# A nanobody against a UvrD-like helicase domain

The target is a UvrD-like helicase C-terminal domain-containing protein from Acidimicrobiales. Its binding site combines a largely hydrophobic helical face, the edge of a β-strand and the acidic end of the chain.

Target sequence: MTDEQSEKLDGLAEVVRSELDAVGAGNLAVIAADSQAEDIEGALERAGVEFGRPTRRGLDARVTVVPVGLVKGLEVDGAIVVEPARILREQAQGMRALYVALTRATKRVAVVHVEPLPAALCD

Starting nanobody (VHH): QLQLVESGGGLVQAGGSLRLSCTASGSTKGMGWFRQGPGKEREFVAWISSSGSGTYYADSVKGRFTISRDNAKNTLYLQMNSLKSEDTAVYYCAALKFSGNYATNVWGKGTRVTVSS

Co-folded model of the target and the binder:
């Protein structure tokens, strides 16, 4: 993981806290490519942000780190999609995976990225 | 806020063609088509980048459907050829709108396509 990627992921905690304020009493998902989920969990731990993982019982925590491969069927009040370009590139049927990630929240989705947004989202 | 209005749905024989349109009330970035068949979840059909240079298709429609857009008219199109009964669905237009680092998904009300065998 590069220094730039590490710094951006450390900044993720500030975005999480801001989005928690925006959703009030609701739940927040932090969604990323399957291969990146562990790095995100590490960044949140370093910043002192409590989070959970998807469980058989559903989402028990206010903030849940969700690998995009596990995001089907989950409903949340807010979402943060990390590195859309990585999701598009790395997942099978990448545009479908990216669509699912972007549609988990009903009102808005925050996007956190170091790589440029993919052409599919803007160009 | 941004509104999307679909048109062009209808009843068509298997093997036939239809062209769907979606007019946006303002500027958009990427846009796409989704569909929901009877008793099924809404599924991805096709997506097109803001400029129109990038297109993406579900495997089930590749080679039969063509997505395009006319940015001067704020209009998205789906040309559907070689239609099959499994293409029967309500087709929804979708668009992304960005404000800073925030994306909002906007959906149209849908247009019904029925493919008779």
């Amino acid at each position: 993981m590069t220094d730039e990627q590490s710094e951006k992921l450390d900044g993720l905690a500030e975005v999480v806290r801001s989005e928690l304020d925006a959703v009030g009493a609701g739940n927040l998902a932090v969604i990323a490519a399957d291969s990146q989920a562990e790095d995100i969990e590490g960044a949140l731990e370093r910043a002192g942000v409590e989070f959970g993982r998807p469980t058989r019982r559903g989402l028990d925590a206010r903030v849940t780190v969700v690998p995009v491969g596990l995001v089907k069927g989950l409903e949340v009040d807010g979402a943060i999609v990390v590195e859309p370009a990585r999701i598009l590139r790395e997942q099978a049927q990448g545009m479908r995976a990216l669509y699912v990630a972007l549609t988990r929240a009903t009102k808005r989705v925050a996007v956190v990225h170091v790589e440029p947004l993919p052409a599919a989202l803007c160009d | 806020q941004l509104q999307l209005v679909e048109s062009g749905g209808g009843l068509v024989q298997a093997g036939g063609s239809l062209r769907l349109s979606c007019t946006a009330s303002g500027s958009t970035k990427g846009m796409g088509w989704f569909r929901q068949g009877p008793g099924k979840e809404r599924e991805f059909v096709a997506w097109i980048s803001s400029s129109g240079s990038g297109t993406y298709y579900a495997d089930s429609v590749k080679g039969r459907f063509t997505i395009s857009r006319d940015n001067a008219k704020n209009t998205l199109y789906l040309q559907m050829n070689s239609l099959k009964s499994e293409d029967t669905a309500v087709y929804y237009c979708a668009a992304l709108k960005f404000s800073g680092n925030y994306a909002t998904n906007v959906w149209g009300k849908g247009t019904r396509v029925t493919v008779s065998s």

Each effect described here comes from a model's assessment of the interface, so structures and outcomes alike are computed rather than measured. Numbering runs sequentially along each chain, without an antibody scheme. Every round mutates the template, the best design up to that point.

At the start, binder Phe34, Phe44, Trp47, Tyr56 and Trp107 cover target Met95, Tyr99 and Ala120. A serine-rich binder loop holds target Asp123, while the binder's CDR3 loop rests against target Leu117 and Leu121 and pairs with the strand at target Val109 and Val111.

## The hydrophobic face and the CDR3 loop

Round 1 introduces S50K and F98Y, and the variant ranks lower than the starting design. In the template, binder Ser50 makes a backbone hydrogen bond to target Asp123, and binder Phe98 lies against target Leu117 and Leu121. The variant cannot be placed reliably, so its contacts are unknown. A hydroxyl among leucines could be costly, as could a long lysine in a compact loop.

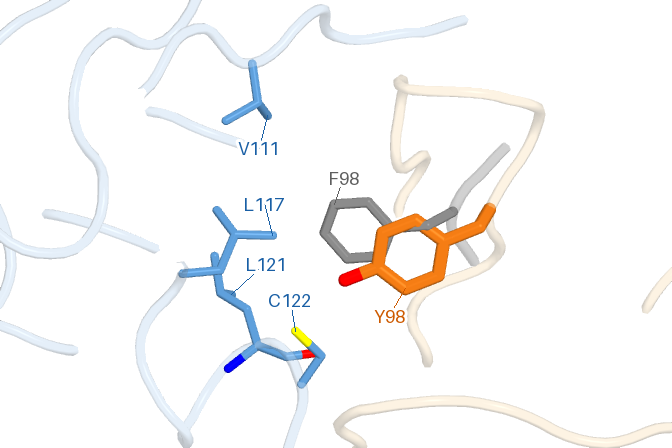
Binder mutation F98Y near target Leu117, Leu121 and Cys122, with the variant laid onto the template's pose, the old side chain gray, the new one orange and target residues blue. These views use one predicted model apiece and draw its polar contacts as dashes; only those that persist from model to model count as bonds in the text.

Round 2 combines W47Y, G54S, Y102S and T104E, which together are predicted to impair binding. Binder Trp47 normally touches target Met95 and Ala120, and binder Tyr102 spans target Glu19, Arg108 and Ala110; the other two positions have no stable contact. No dependable pose emerges. Serine cannot cover the surface that a tyrosine ring does, making Y102S a plausible but unproven cause.

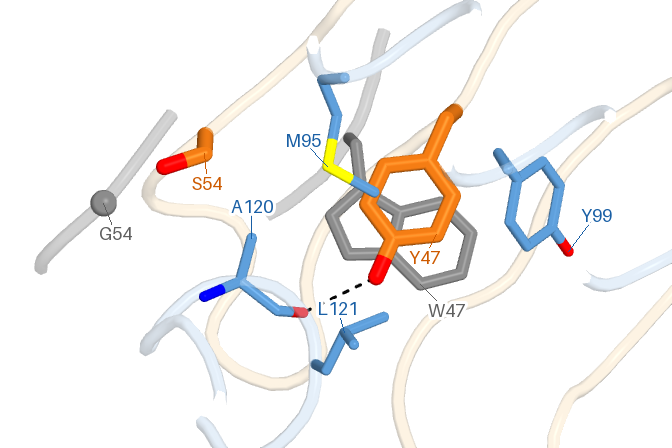
Binder mutations W47Y and G54S, with target Met95, Tyr99, Ala120 and Leu121.

In round 3, K29D and N105P are predicted to improve binding, and both enter the template. Binder Asn105 hydrogen-bonds to the backbone of target Leu102, whereas proline sits against target Tyr99 and Thr103. Binder residue 29 only grazes target Leu121 and Cys122 with either charge.

Elsewhere, binder Gly30 gains a backbone hydrogen bond with target Leu121, binder Glu41 a salt bridge with target Lys72, and binder Ala94 a contact with target Tyr99, while binder Tyr56 leaves target Met95. Proline may stiffen the loop and offer the helix a nonpolar surface, though neither mutation is tested alone.

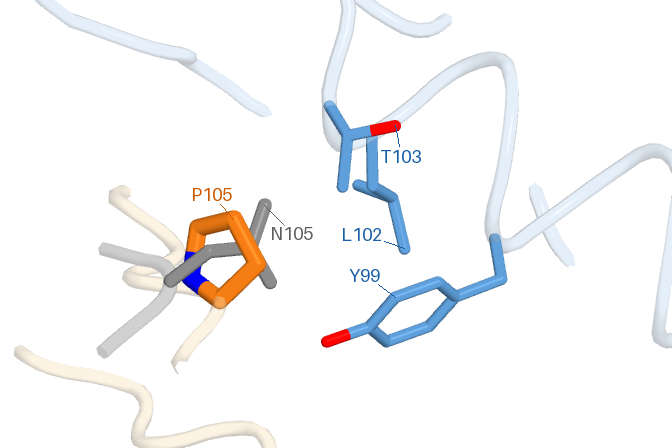
Binder mutation N105P beside target Tyr99, Leu102 and Thr103.

With Y56F and F98Y in round 4, predicted binding is much weaker. The template sets binder Tyr56 against target Ala120 and binder Phe98 against the two target leucines, but the variant has no trustworthy pose. F98Y has now appeared in two poorer variants, suggesting that this patch dislikes a polar ring tip, although the hydroxyl removed by Y56F could also matter.

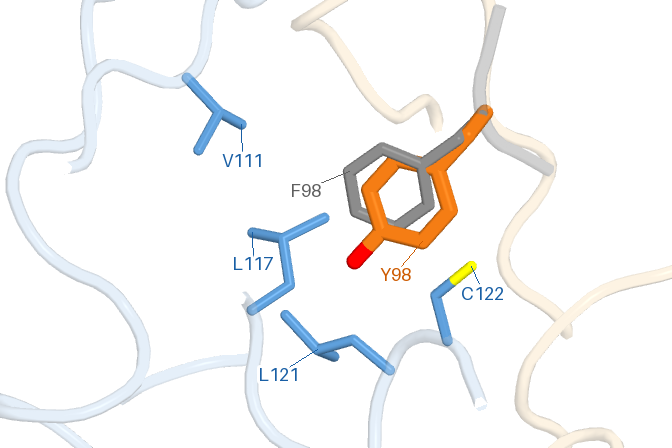
Binder mutation F98Y, laid onto the template's pose, near target Val111, Leu117, Leu121 and Cys122.

Round 5 brings F98K, N101L, P105T and V106Y, and the variant greatly underperforms in silico. In the template, these binder positions respectively meet the target's leucine pair, the backbone of Val111, Tyr99 with Thr103, and Tyr99 again. The new arrangement is unresolved. Placing a charge on the leucines and loosening the loop are both credible penalties.

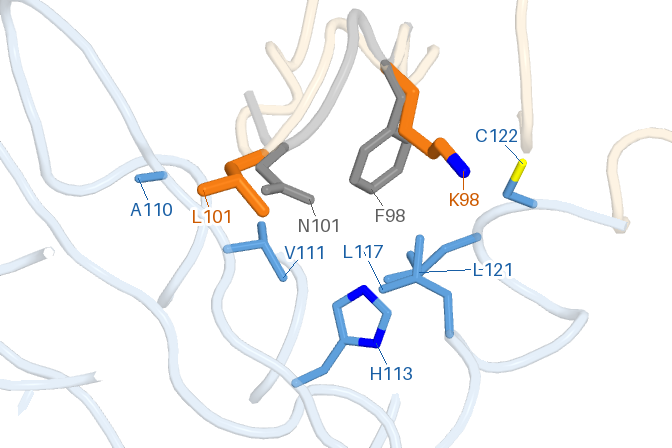
Binder mutations N101L and F98K, laid onto the template's pose, with target Val111, His113, Leu117 and Leu121.

The round 6 variant, carrying D29S, W47F, S53D and P105I, ranks far lower. Binder residues 29 and 53 make only glancing contacts beforehand, but Trp47 and Pro105 both press on target Tyr99, and Trp47 hydrogen-bonds to the backbone of target Ala120. Without a reliable pose, explanations are tentative: phenylalanine cannot donate that bond, and binder Asp53 might repel target Asp123.

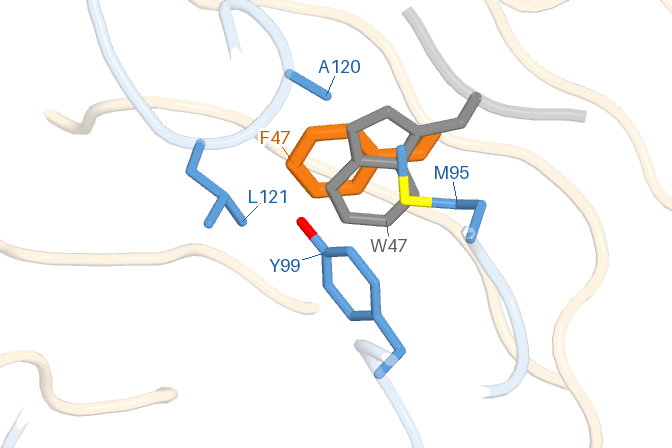
Binder mutation W47F among target Met95, Tyr99, Ala120 and Leu121.

## Around target Ala120 and Asp123

Round 7 tests S50G alone and leaves predicted binding essentially unchanged, so the template keeps serine. Both serine and glycine hydrogen-bond to target Asp123 through the binder's main chain, which probably explains why the side chain is dispensable.

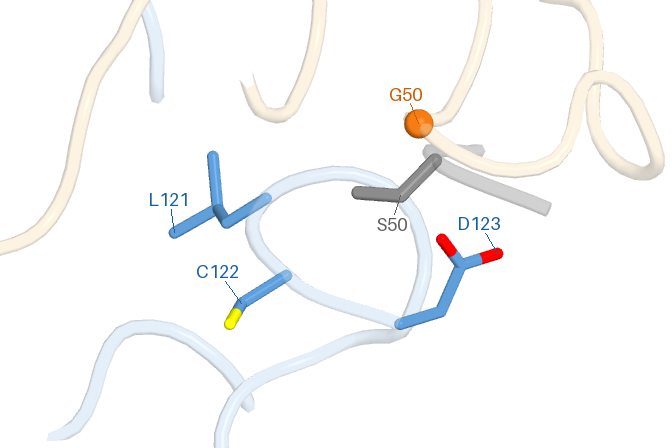
Binder mutation S50G near target Leu121, Cys122 and Asp123.

In round 8, W47K, S50K, Y56W and N101Y are predicted to impair binding severely. The original binder residues reach across the site, from target Met95, Tyr99 and Ala120 to Asp123 and Val111, and the variant finds no convincing placement. Exchanging the broad ring of binder Trp47 for a flexible, charged chain looks unfavorable, but any of the four mutations could contribute.

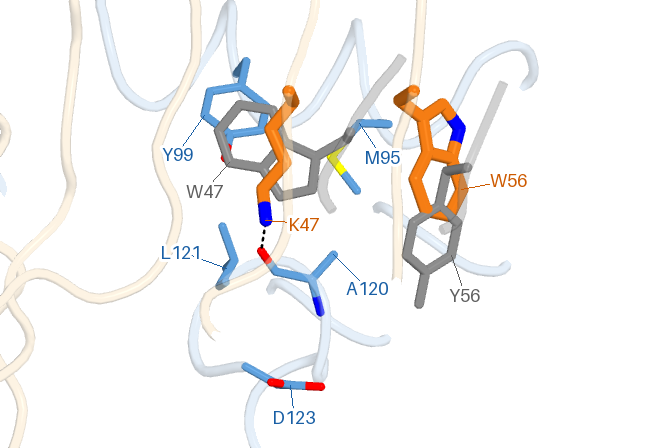
Binder mutations W47K and Y56W, with target Met95, Tyr99, Ala120 and Asp123.

Round 9 pairs S49V with P105V, and predicted binding is weaker. Binder residue 49 trades a hydrogen bond to target Asp123 for nonpolar contact with target Ala120. Binder Val105 merely brushes target Leu102 and Thr103, where proline fits closely against Tyr99 and Thr103.

New contacts form with target Gln93, Met95 and Tyr99, but the backbone bond to target Leu121, the salt bridge to target Lys72 and binder Phe44's contact with Met95 disappear. The first two losses reverse gains from round 3, consistent with proline helping to seat the binder.

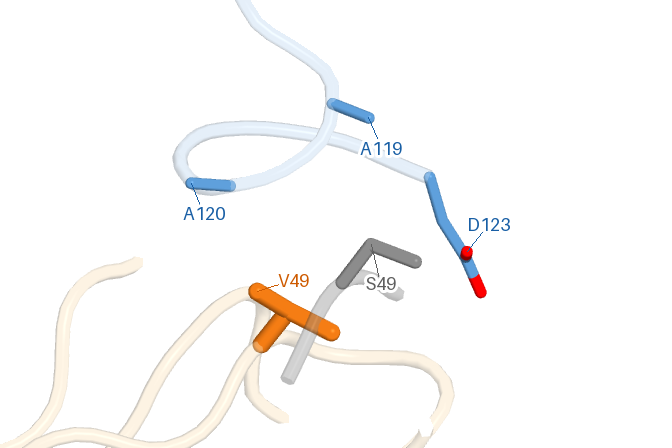
Binder mutation S49V beside target Ala119, Ala120 and Asp123.

## Target Tyr99 and the strand edge

W47Y and A95K, the mutations of round 10, give a variant that ranks far lower. In the template, binder Trp47 covers target Met95, Tyr99 and Ala120, and the backbone of binder Ala95 hydrogen-bonds to that same tyrosine. Both mutations therefore alter the surroundings of target Tyr99, but the variant's pose is too uncertain to show how.

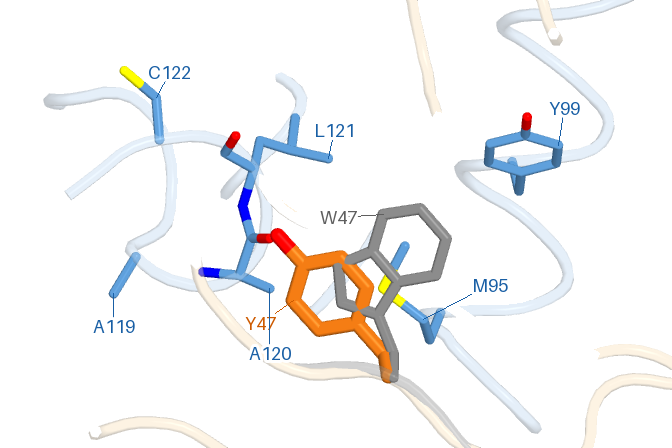
Binder mutation W47Y, laid onto the template's pose, near target Met95, Tyr99 and Ala120.

Round 11 makes S51Y, N101V, A103L and P105D, and predicted binding is far weaker. Beforehand, binder Ser51 holds target Asp123 with both backbone and side chain, binder Asn101 and Ala103 pair with target Val111 and Val109, and binder Pro105 rests on the helix. No reliable complex results. Bulkier side chains may disturb the hydrogen-bond geometry, and aspartate is an unlikely substitute for proline's nonpolar ring.

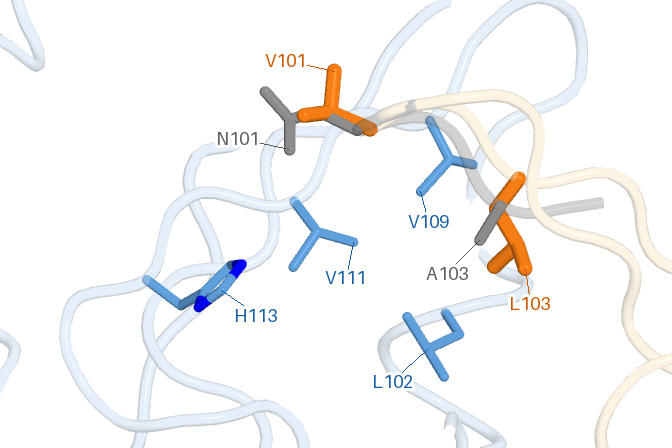
Binder mutations N101V and A103L, with target Leu102, Val109, Val111 and His113.

Round 12 applies W47Y alone, and the variant strongly outperforms the template in silico and replaces it. Like tryptophan, tyrosine covers target Met95, Tyr99 and Ala120 and hydrogen-bonds to the Ala120 backbone. The differences lie nearby: binder Gly32 gains a backbone bond to target Tyr99, binder Phe34 reaches target Val100, and binder Phe44 moves from target Met95 to Tyr99. Binder Ala94 and Ala95 give up, respectively, packing and a backbone bond with that tyrosine.

The smaller ring may let the helix settle more closely while preserving a hydrogen-bond donor. This result also identifies A95K as the liability in round 10 and casts suspicion on the other mutations of round 2.

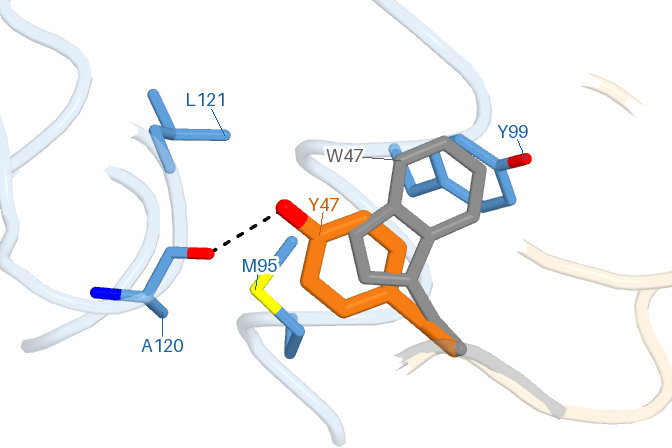
Binder mutation W47Y among target Met95, Tyr99, Ala120 and Leu121, with the parent binder laid onto the variant's pose.

Y47I, in round 13, is predicted to impair binding greatly. Isoleucine still touches target Met95 and Tyr99 but loses both the packing and the hydrogen bond at target Ala120. Backbone bonds from binder Gly32 and Ala94 to target Tyr99 also vanish, as does binder Phe34's contact with target Val100. Hydrophobicity alone seems insufficient here without a ring's reach and a donor.

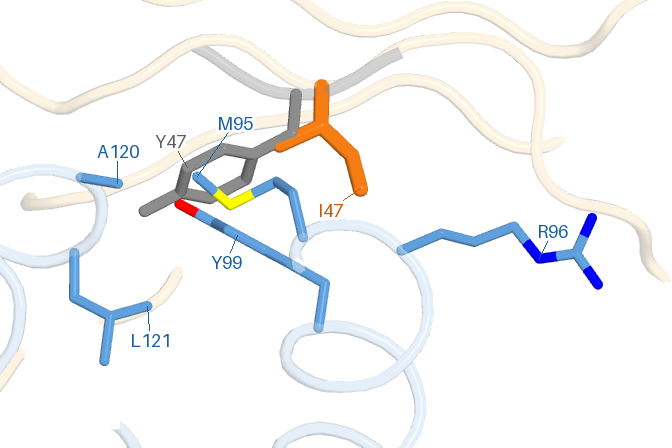
Binder mutation Y47I, with target Met95, Arg96, Tyr99 and Ala120.

Round 14 isolates N101L, which ranks far lower. The backbone pairing of binder residue 101 with target Val111 survives, so the contacts do not explain the drop. Asparagine may support a turn conformation that leucine adopts less readily.

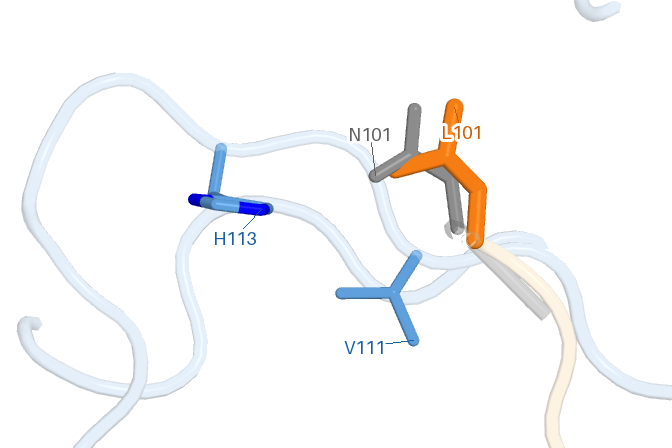
Binder mutation N101L beside target Val111 and His113.

Round 15 combines S50G, S53G, L96I and N101G; the variant ranks about level with the template and is not carried forward. Binder Gly50 and Gly101 retain their backbone bonds, and binder Ile96 meets target Tyr99 and Leu102 as leucine does. Binder residue 53 loses its hydrogen bond to target Asp123, and binder Tyr47 its packing against target Ala120. Tolerance of Gly101 fits the turn explanation, since glycine and asparagine both reach unusual backbone angles, though the mutations could offset one another.

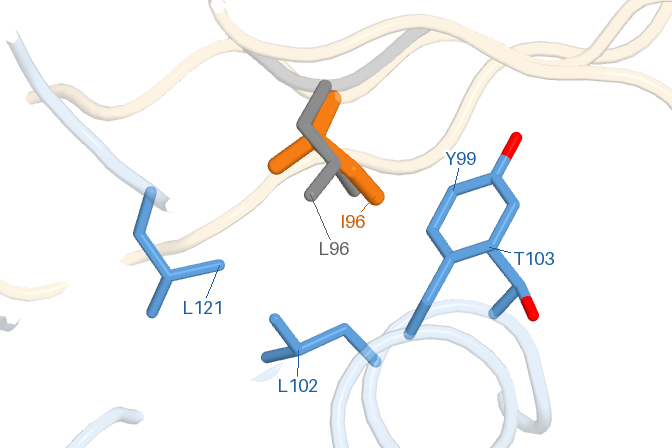
Binder mutation L96I near target Tyr99, Leu102, Thr103 and Leu121.

## The polar margins at target Glu19 and Asp123

With G30P and Y102A, the round 16 variant underperforms badly in silico. Binder Tyr102 lies across target Glu19, Arg108 and Ala110 and hydrogen-bonds to both charged residues, whereas alanine scarcely reaches the strand. Binder residue 30 makes only marginal contact before and after, and binder Phe98 loses target Leu121. The missing tyrosine is the likelier cause, although proline could also distort its own loop.

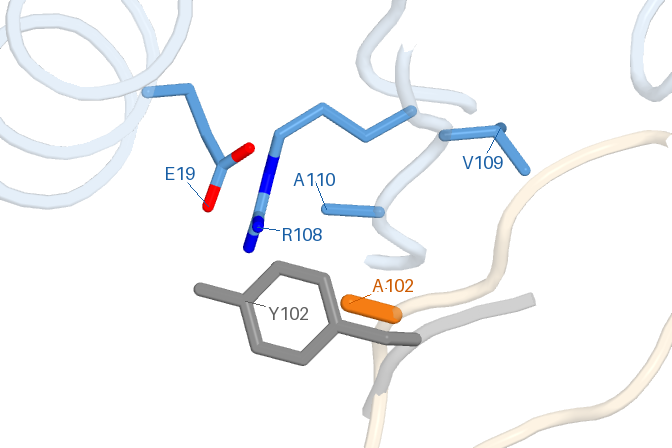
Binder mutation Y102A, with target Glu19, Arg108, Val109 and Ala110.

Round 17 introduces D29N, S50G, G54S and L96I; predicted binding is stronger, and all four join the template. Where binder Asp29 only skims target Leu121, Asn29 hydrogen-bonds to the backbone of target Cys122. Binder Ser54 gains a slight touch on target Ala120, and binder Gly50 and Ile96 preserve existing contacts. Binder Ser49 and Ser53 lose their bonds to target Asp123, and binder Tyr47 its packing against target Ala120.

D29N is an attractive explanation because it supplies a donor and removes negative charge near the target's acidic end, but no variant isolates it.

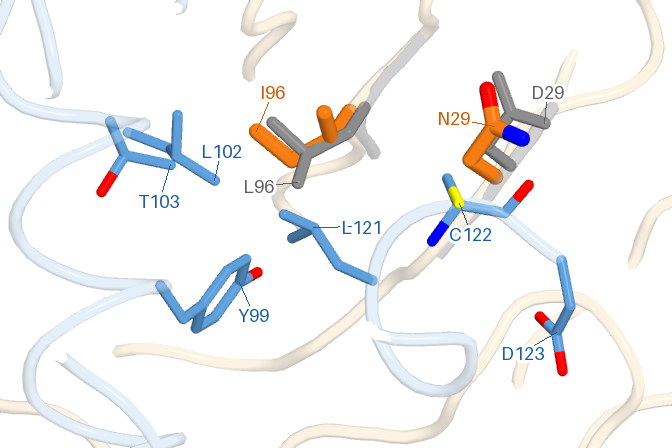
Binder mutations L96I and D29N, with target Tyr99, Leu102, Leu121, Cys122 and Asp123.

In round 18, G50R and A95F are predicted to impair binding sharply. Despite its complementary charge, binder Arg50 hardly contacts target Asp123, and the backbone bonds to it from binder residues 50 and 51 are lost. Binder Phe95, like alanine, only grazes target Tyr99, while binder Gly32 loses its bond to Tyr99 and binder Phe34 its contact with target Val100. Added bulk at either position may displace neighboring backbone.

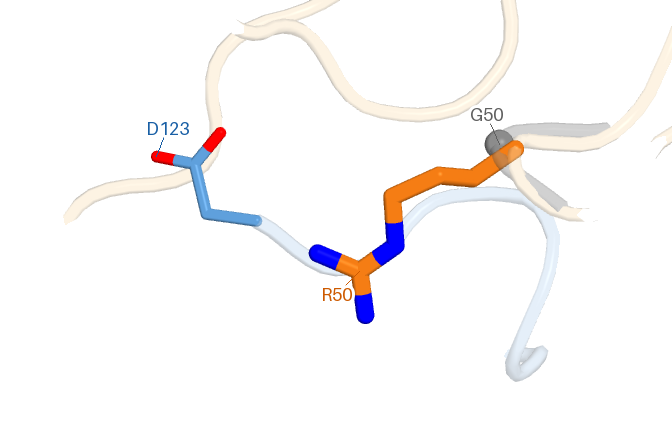
Binder mutation G50R near target Asp123, with the parent binder laid onto the variant's pose.

## The interface as a whole

The best design of the series is the round 17 variant, which ranks far higher than the start and has a confidently predicted interface. Its net mutations are K29N, W47Y, S50G, G54S, L96I and N105P.

Final nanobody: QLQLVESGGGLVQAGGSLRLSCTASGSTNGMGWFRQGPGKEREFVAYISGSGSSTYYADSVKGRFTISRDNAKNTLYLQMNSLKSEDTAVYYCAAIKFSGNYATPVWGKGTRVTVSS

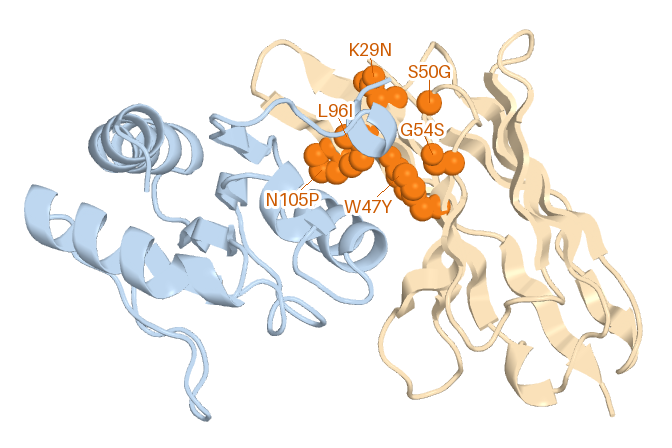
The whole final complex, with the target pale blue, the binder pale orange and side chains that differ from the start as orange spheres.

The predictions favor an aromatic and aliphatic binder surface around target Met95 and Tyr99, built from Phe34, Phe44, Tyr47, Tyr56 and leucine or isoleucine at 96. The clearest preference is at binder position 47, where tyrosine, a ring with a hydrogen-bond donor, ranks well above tryptophan and isoleucine. On evidence from combined mutations only, they also favor binder Pro105 against the helix, Phe98 on the target's leucines, Tyr102 across target Glu19 and Arg108, and Asn29 beside target Cys122.

Where the binder bonds through its backbone, the predictions favor compact residues: serine or glycine at 50 and serine at 51 for target Asp123, and asparagine, or possibly glycine, at 101 with alanine at 103 for the strand edge. They argue directly against binder Ile47, Lys95 and Leu101, and more tentatively against polar substitutions at 98, other bulky residues at 95, and long basic side chains at 50, even with a target aspartate close by.